The starting design was a 121-residue nanobody that had no convincing placement on its target, mouse fatty acid-binding protein 5. All structures here were modeled, and every effect on binding is a prediction drawn from them rather than a measurement.

Target sequence: ASLKDLEGKWRLMESHGFEEYMKELGVGLALRKMAAMAKPDCIITCDGNNITVKTESTVKTTVFSCNLGEKFDETTADGRKTETVCTFQDGALVQHQQWDGKESTITRKLKDGKMIVECVMNNATCTRVYEKVQ

Starting nanobody: EVQLVESGGGLVQPGGSLTLSCAASGFSLSSVLMAWYRQAPGKKRELVAGIFKGDMTAYADSVKGRFTISRDNAKNSVYLQMNSLRAEDTAVYYCAAIKNWFSSDDDYSYWGQGTLVTVSS

The two are predicted to dock like this:
Amino acid sequence: ASLKDLEGKWRLMESHGFEEYMKELGVGLALRKMAAMAKPDCIITCDGNNITVKTESTVKTTVFSCNLGEKFDETTADGRKTETVCTFQDGALVQHQQWDGKESTITRKLKDGKMIVECVMNNATCTRVYEKVQ
Amino acid sequence: EVQLVESGGGLVQPGGSLTLSCAASGFSLSSVLMAWYRQAPGKKRELVAGIFKGDMTAYADSVKGRFTISRDNAKNSVYLQMNSLRAEDTAVYYCAAIKNWFSSDDDYSYWGQGTLVTVSS
């Protein structure tokens, strides 16, 4: 699979462990519950080495653009200000975030026509499954 | 001063319907996440339904298709229409407002005092 294969509009269909991941990030209980009920769309575009990832829901819209391998400043959906680098490794887009001595990694890869997103912080692991939108 | 006042609770038979109301004062509904929670005896308080900006809604799996959340911004009120009620829906129902939807601080939520719904034959 290539980075280009992740391009498109994707809709969240399944989510496992997201509340636990958000708790590890420091997200409050009420917001974790509402965020877990949301079903966002993820829009990925690629222009050579530049990627843009936009996440849309009726609660929040976030976007970032970056060049692979280059650090950039990211404001996350939950309000963290991170130093982030995205790389493409072993068929997966890997987004590594660092802030306040902490870190989290978000990995996006294609499997069986679906985009599998894994979010990791410390011992918390989340898996979210997106399907391509017509 | 922020206040949330629930009403509409009562005793209803299985299969019946009730409408809960939540009147808000001290803030505008248009800028907050409004939610209904419930707490059954001996159980943790659980989120039942939420409504945010315009008509975005979300429901707990246990109530999907039976409950409908709505709001009236002119009356600054939120409603929960509960249909096809079951014994397991028996609980105290609370209206909540979440002012800082991007904050990790749970203490920014406001709660009503609750209204009791009893589903019993």
């Amino acid at each position: 699979a290539s980075l280009k294969d992740l391009e498109g509009k994707w809709r969240l269909m399944e989510s496992h462990g997201f509340e636990e991941y958000m708790k590890e990030l420091g997200v409050g209980l009420a917001l974790r519950k509402m965020a877990a009920m949301a079903k966002p769309d993820c829009i990925i575009t690629c222009d050579g080495n530049n990627i843009t990832v936009k996440t849309e829901s009726t609660v929040k819209t976030t976007v970032f653009s970056c060049n692979l391998g280059e650090k950039f400043d990211e404001t996350t959906a939950d309000g963290r200000k991170t130093e982030t680098v995205c790389t493409f490794q072993d068929g997966a887009l890997v987004q590594h975030q660092q802030w306040d001595g902490k870190e989290s990694t978000i990995t996006r890869k294609l499997k069986d026509g679906k985009m599998i997103v894994e979010c990791v912080m410390n011992n918390a692991t989340c898996t979210r499954v997106y399907e391509k939108v017509q | 001063e922020v206040q949330l006042v629930e009403s509409g609770g009562g005793l209803v038979q299985p299969g019946g319907s009730l409408t809960l109301s939540c009147a808000a004062s001290g803030f505008s509904l248009s800028s907050v996440l409004m939610a209904w929670y419930r707490q059954a005896p001996g159980k943790k308080r659980e989120l039942v339904a939420g409504i945010f900006k315009g008509d975005m809604t979300a429901y707990a799996d246990s109530v999907k298709g039976r409950f409908t959340i709505s709001r009236d911004n002119a009356k600054n009120s939120v409603y929960l229409q509960m249909n096809s009620l079951r014994a397991e829906d028996t609980a105290v129902y609370y209206c909540a407002a979440i002012k800082n939807w991007f904050s990790s601080d749970d203490d920014y939520s406001y709660w009503g005092q609750g209204t009791l719904v009893t589903v019993s034959s």

Residues are numbered sequentially along each chain, not by an antibody scheme. Each round made swaps in the binder's parent sequence, the best design up to that point.

The first round swapped M to G at position 56 in CDR2 and W to R at position 101 in CDR3, and predicted affinity rose. The binder now had a defined pose, with G56 grazing the target's T58 and V59, and R101 grazing the target's G28 and L31. Removing bulky hydrophobic side chains may have let the loops approach, though neither swap could be credited alone. Both entered the parent sequence.

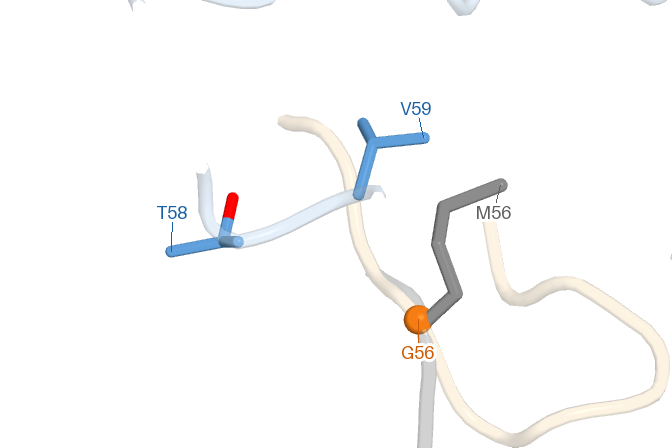
M to G at position 56 beside target T58 and V59, with the old binder overlaid on the new pose (old side chain gray, new orange, target residues blue). Only one of the repeated predictions is pictured each time, with dashes for its possible hydrogen bonds; the text follows the consensus of the predictions, so the two can differ.

Swapping T to A at position 57 in CDR2 left predicted affinity about level, and the parent sequence was retained. Both residues hydrogen-bonded to the target's T58 through their backbone, which probably made the threonine hydroxyl dispensable.

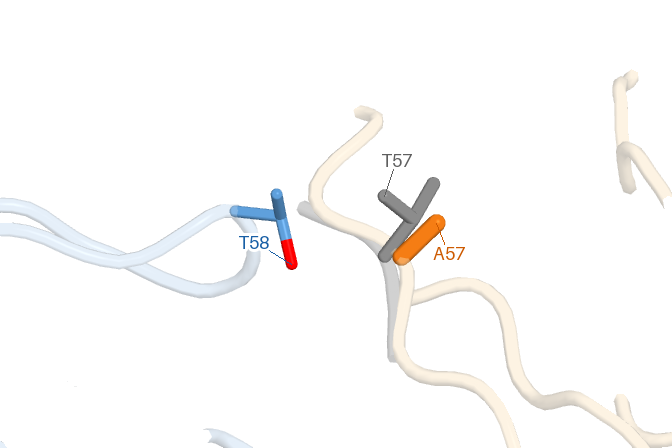
T to A at position 57, with target T58.

The third round paired F to L at position 52 in CDR2 with D to P at position 105 in CDR3, without appreciable effect in silico. Leucine kept phenylalanine's contacts with the target's M34 and V59 but not L31, while neither residue at 105 engaged the target steadily. The pair was set aside.

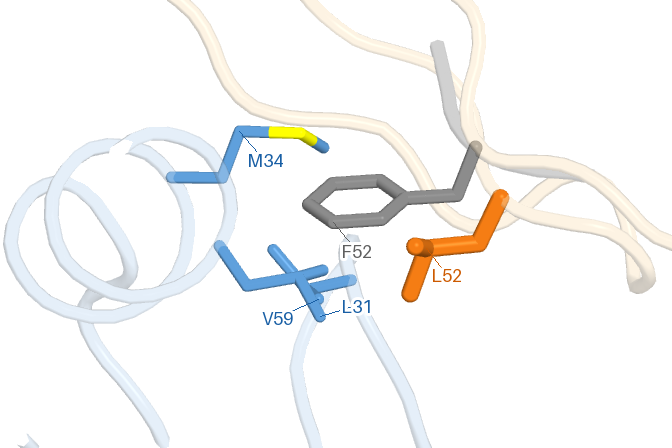
F to L at position 52, with target L31, M34 and V59.

With D to L at position 105, the design was predicted to bind about as tightly as the parent sequence and was not kept. Unlike aspartate, leucine brushed the target's K23, V27, G28, L29 and R32, perhaps too lightly to bury much hydrophobic surface.

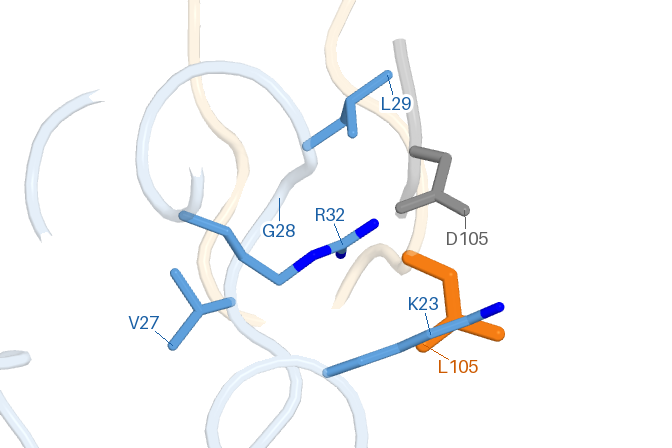
D to L at position 105, with target K23, V27, G28, L29 and R32.

D to F at position 105 gave what was probably a poorer predicted binder, and was dropped. Like aspartate, the ring found no steady partner. Although contacts formed around the target's G28 and L31, the binder lost the salt bridge from its D61 to the target's K39, along with packing against the target's A30 and K33. Any penalty thus seemed indirect.

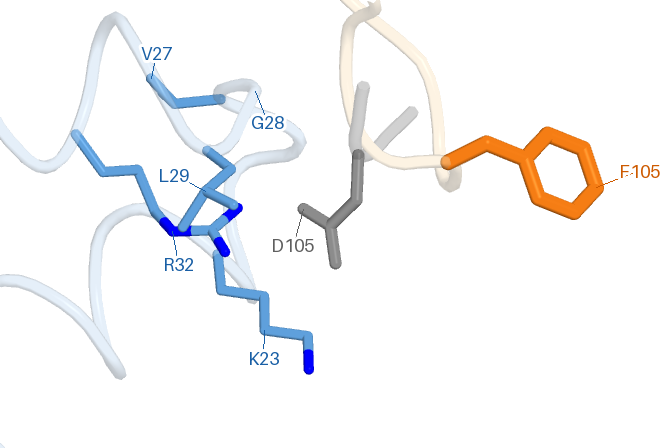
D to F at position 105, with target K23, V27, G28, L29 and R32.

In the sixth round, Y to K at position 108 in CDR3 matched the parent sequence in silico without replacing it. Tyrosine had rested against the target's A30, whereas lysine made no lasting contact. New packing of the binder's L33 and R101 against the target's L31 may have compensated.

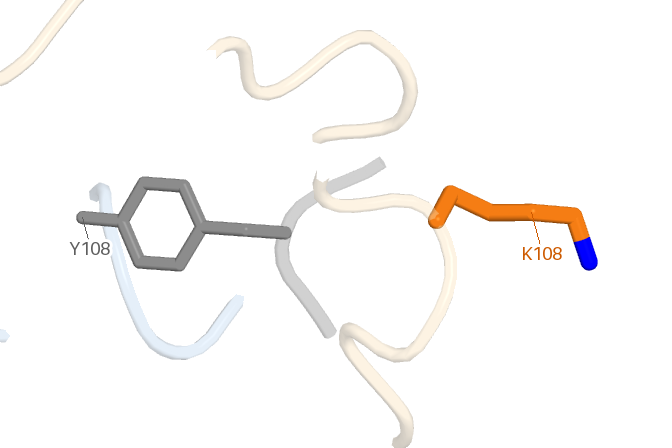
Y to K at position 108, with the old binder overlaid on the new pose and no target residue near enough to draw.

Predicted affinity also held steady after S to N at position 103 in CDR3, which was not adopted. Asparagine formed a backbone hydrogen bond with the target's G26 that serine had lacked, but the binder's D61 lost its salt bridge, possibly cancelling the gain.

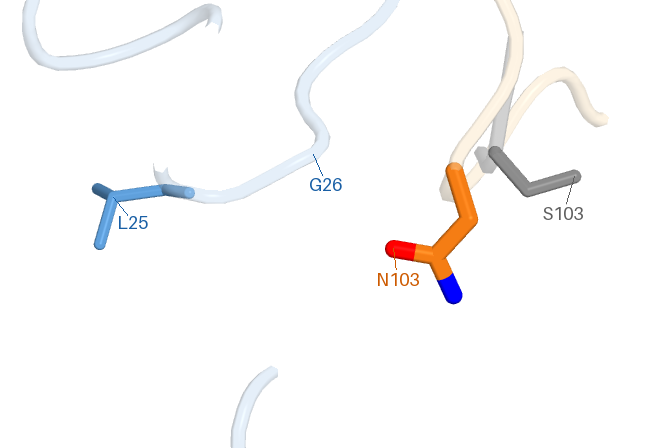
S to N at position 103, with target L25 and G26.

Next came A to F at position 58 in CDR2, and predicted affinity fell sharply. Alanine had nestled against the target's M37; with phenylalanine, the binder could no longer be placed reliably. A space suited to a methyl group apparently could not accept a ring, and the swap was discarded.

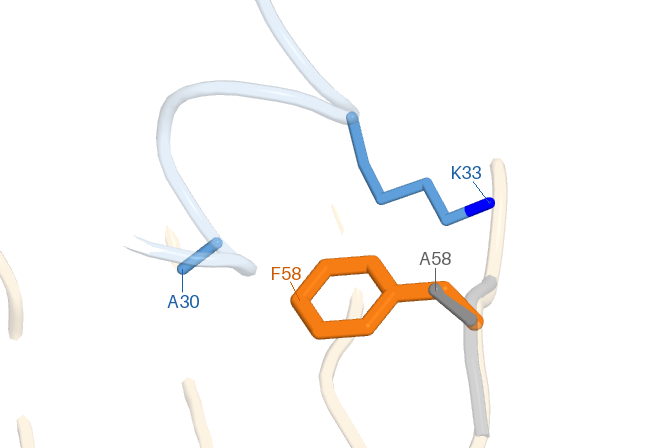
A to F at position 58, with target A30 and K33 and the old binder overlaid on the new pose.

Combining T to A at position 57 with D to S at position 105 made little difference in silico, so the parent sequence stood. The pose shifted, yet the binder's residue 57 kept its backbone bonds to the target's T58. Serine at 105, like aspartate, had no steady contact.

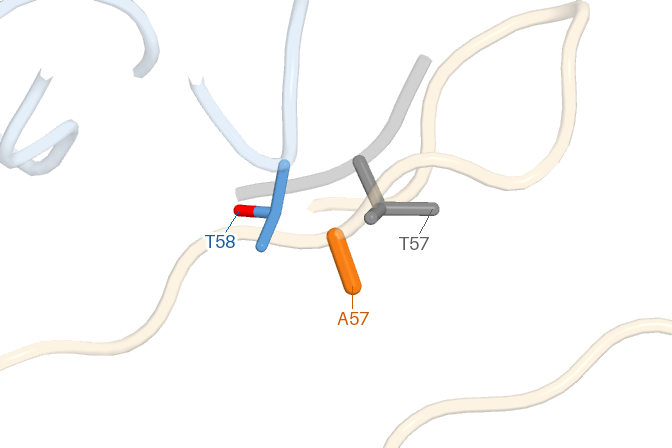
T to A at position 57, with target T58.

The tenth round introduced A to M at position 35 in CDR1 and A to V at position 58, and the design was predicted to bind more weakly. Methionine packed against the target's A30 and M34, where alanine had only skimmed M34, and valine reached the target's M34 and A38 as well as M37. The added bulk may have crowded the helix despite the extra contacts, though the two effects could not be separated. Neither swap was kept.

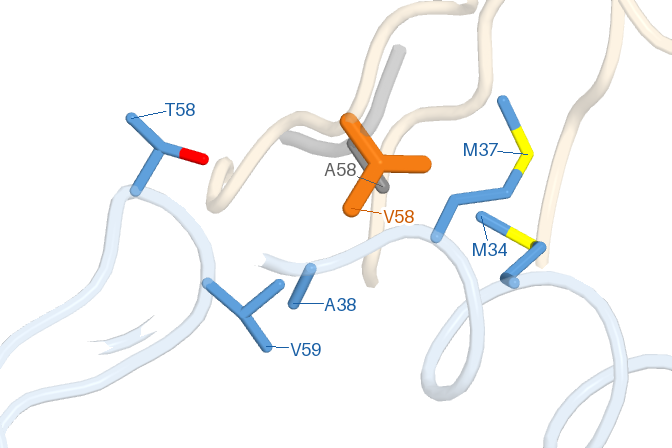
A to V at position 58, with target M34, M37, A38, T58 and V59.

Y to I at position 59 in CDR2, together with D to L at position 105, yielded a comparable predicted binder that was not carried forward. Isoleucine, like tyrosine, merely grazed the target's M37, and leucine gained only glancing contact with the target's G26 and G28. Both positions appeared peripheral.

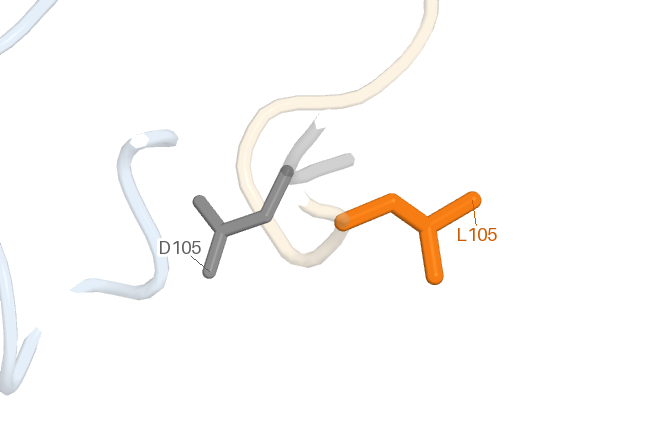
D to L at position 105, with the old binder overlaid on the new pose and no target residue near enough to draw.

On its own, D to S at position 105 scarcely moved predicted affinity, and the parent sequence remained. Serine brushed the target's L29 where aspartate had had no steady partner, suggesting again that the negative charge mattered little.

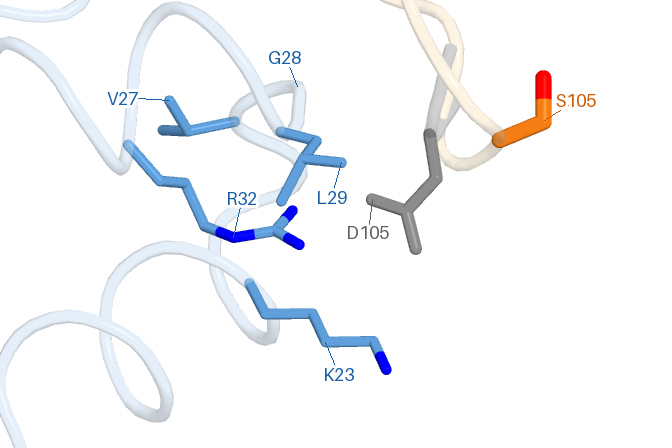
D to S at position 105, with target K23, V27, G28, L29 and R32.

A design carrying G to W at position 50 and G to M at position 56, both in CDR2, underperformed badly in silico and was rejected. The glycines had lain just within reach of the target, G50 by its M34 and G56 by its T58 and V59. With large side chains there, including the original methionine at 56, no credible pose remained. Obstruction was a plausible cause, but either swap or both could have been responsible.

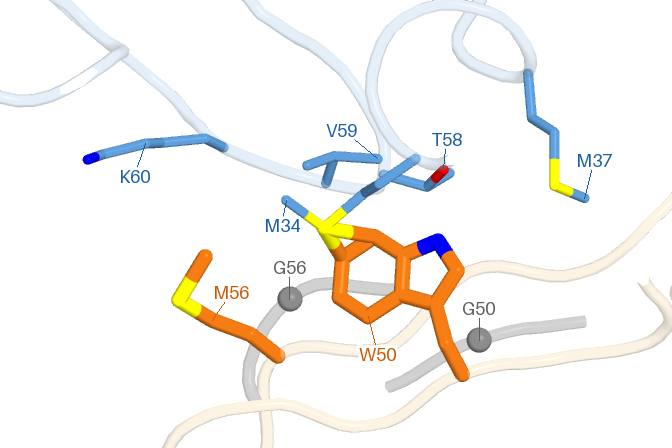
G to W at position 50 and G to M at position 56, with target M34, M37, T58, V59 and K60.

The fourteenth round made F to L at position 52 alone, and predicted affinity was slightly higher. Leucine again kept the target's M34 and V59 while releasing L31, and the binder's S103 gained a backbone hydrogen bond with the target's G26. A smaller hydrophobic side chain may have fitted a little more easily, although no advantage had shown alongside proline at 105. This design became the parent sequence.

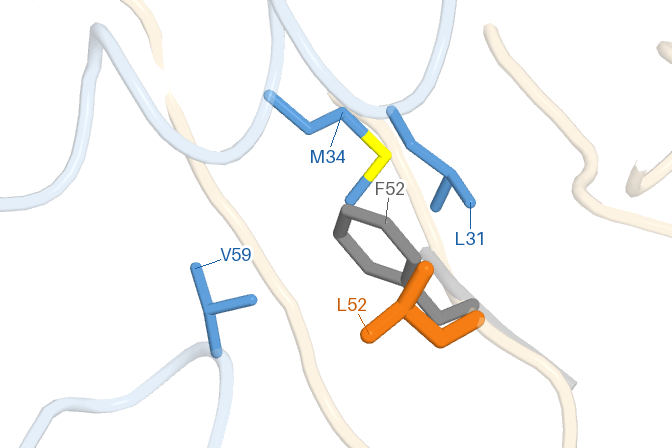
F to L at position 52, with target L31, M34 and V59.

Together, V to Y at position 32 in CDR1 and Y to K at position 108 outperformed that parent sequence in silico, and both were adopted. Neither position touched the target steadily before or after, so the contacts did not explain the gain. Lysine at 108 had been neutral earlier, but in a different parent sequence, which left the credit unresolved.

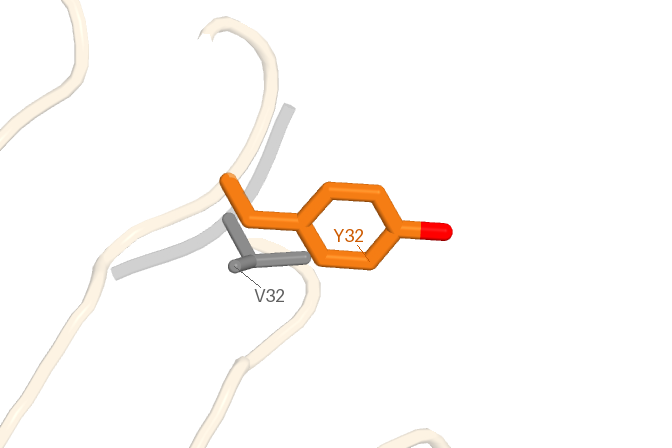
V to Y at position 32, with no target residue near enough to draw.

Swapping F to P at position 102 and S to G at position 103 left predicted affinity essentially unchanged, and neither CDR3 swap was retained. Proline, like phenylalanine, only skimmed the target's loop around G26. Glycine formed a backbone hydrogen bond with that residue where serine had made light contact, without evident benefit.

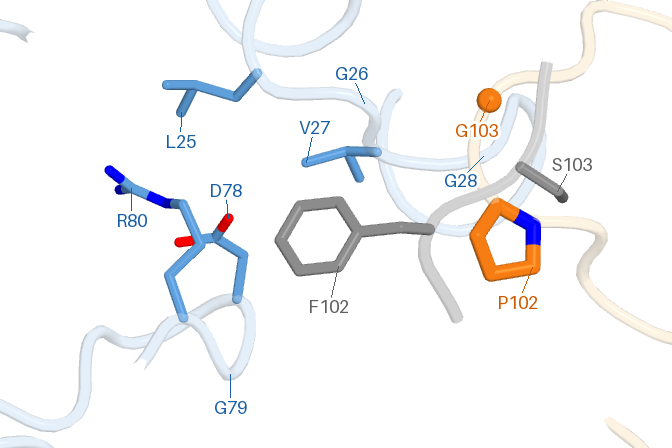
F to P at position 102 and S to G at position 103, with target L25 through G28 and D78 through R80.

The best design came from the fifteenth round and was a far better predicted binder than the start. It carried Y32, L52, G56, R101 and K108, and its interface was modeled with moderate confidence.

Final nanobody: EVQLVESGGGLVQPGGSLTLSCAASGFSLSSYLMAWYRQAPGKKRELVAGILKGDGTAYADSVKGRFTISRDNAKNSVYLQMNSLRAEDTAVYYCAAIKNRFSSDDDKSYWGQGTLVTVSS

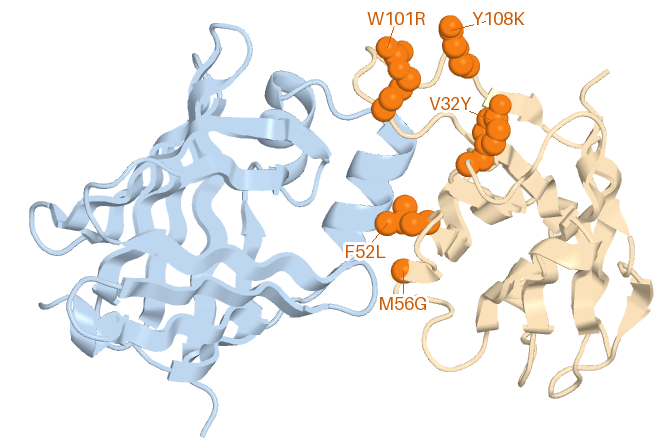
The whole final complex, with the target pale blue, the binder pale orange and side chains that differ from the start as orange spheres.

Overall, the predictions favored a binder that covered the target's helical surface at A30, L31, K33, M34 and M37 with aliphatic side chains. The binder supplied these through L33 in CDR1, L47 in the framework, L52 and A58 in CDR2, and I98 in CDR3, although only 52 and 58 were varied. Its residue 57 added backbone hydrogen bonds to the target's T58 and V59, and threonine and alanine served about equally at that position.

The preferred CDR2 was compact, with alanine at 58, glycines at 50 and 56, and leucine narrowly ahead of phenylalanine at 52. Tyrosine at 32 and lysine at 108 were favored as a pair, without a visible role in contact, while swaps at 102, 103 and 105 offered little. The predictions argued most clearly against an aromatic ring at 58, and also against paired increases in bulk at 50 and 56 or at 35 and 58, and probably against phenylalanine at 105.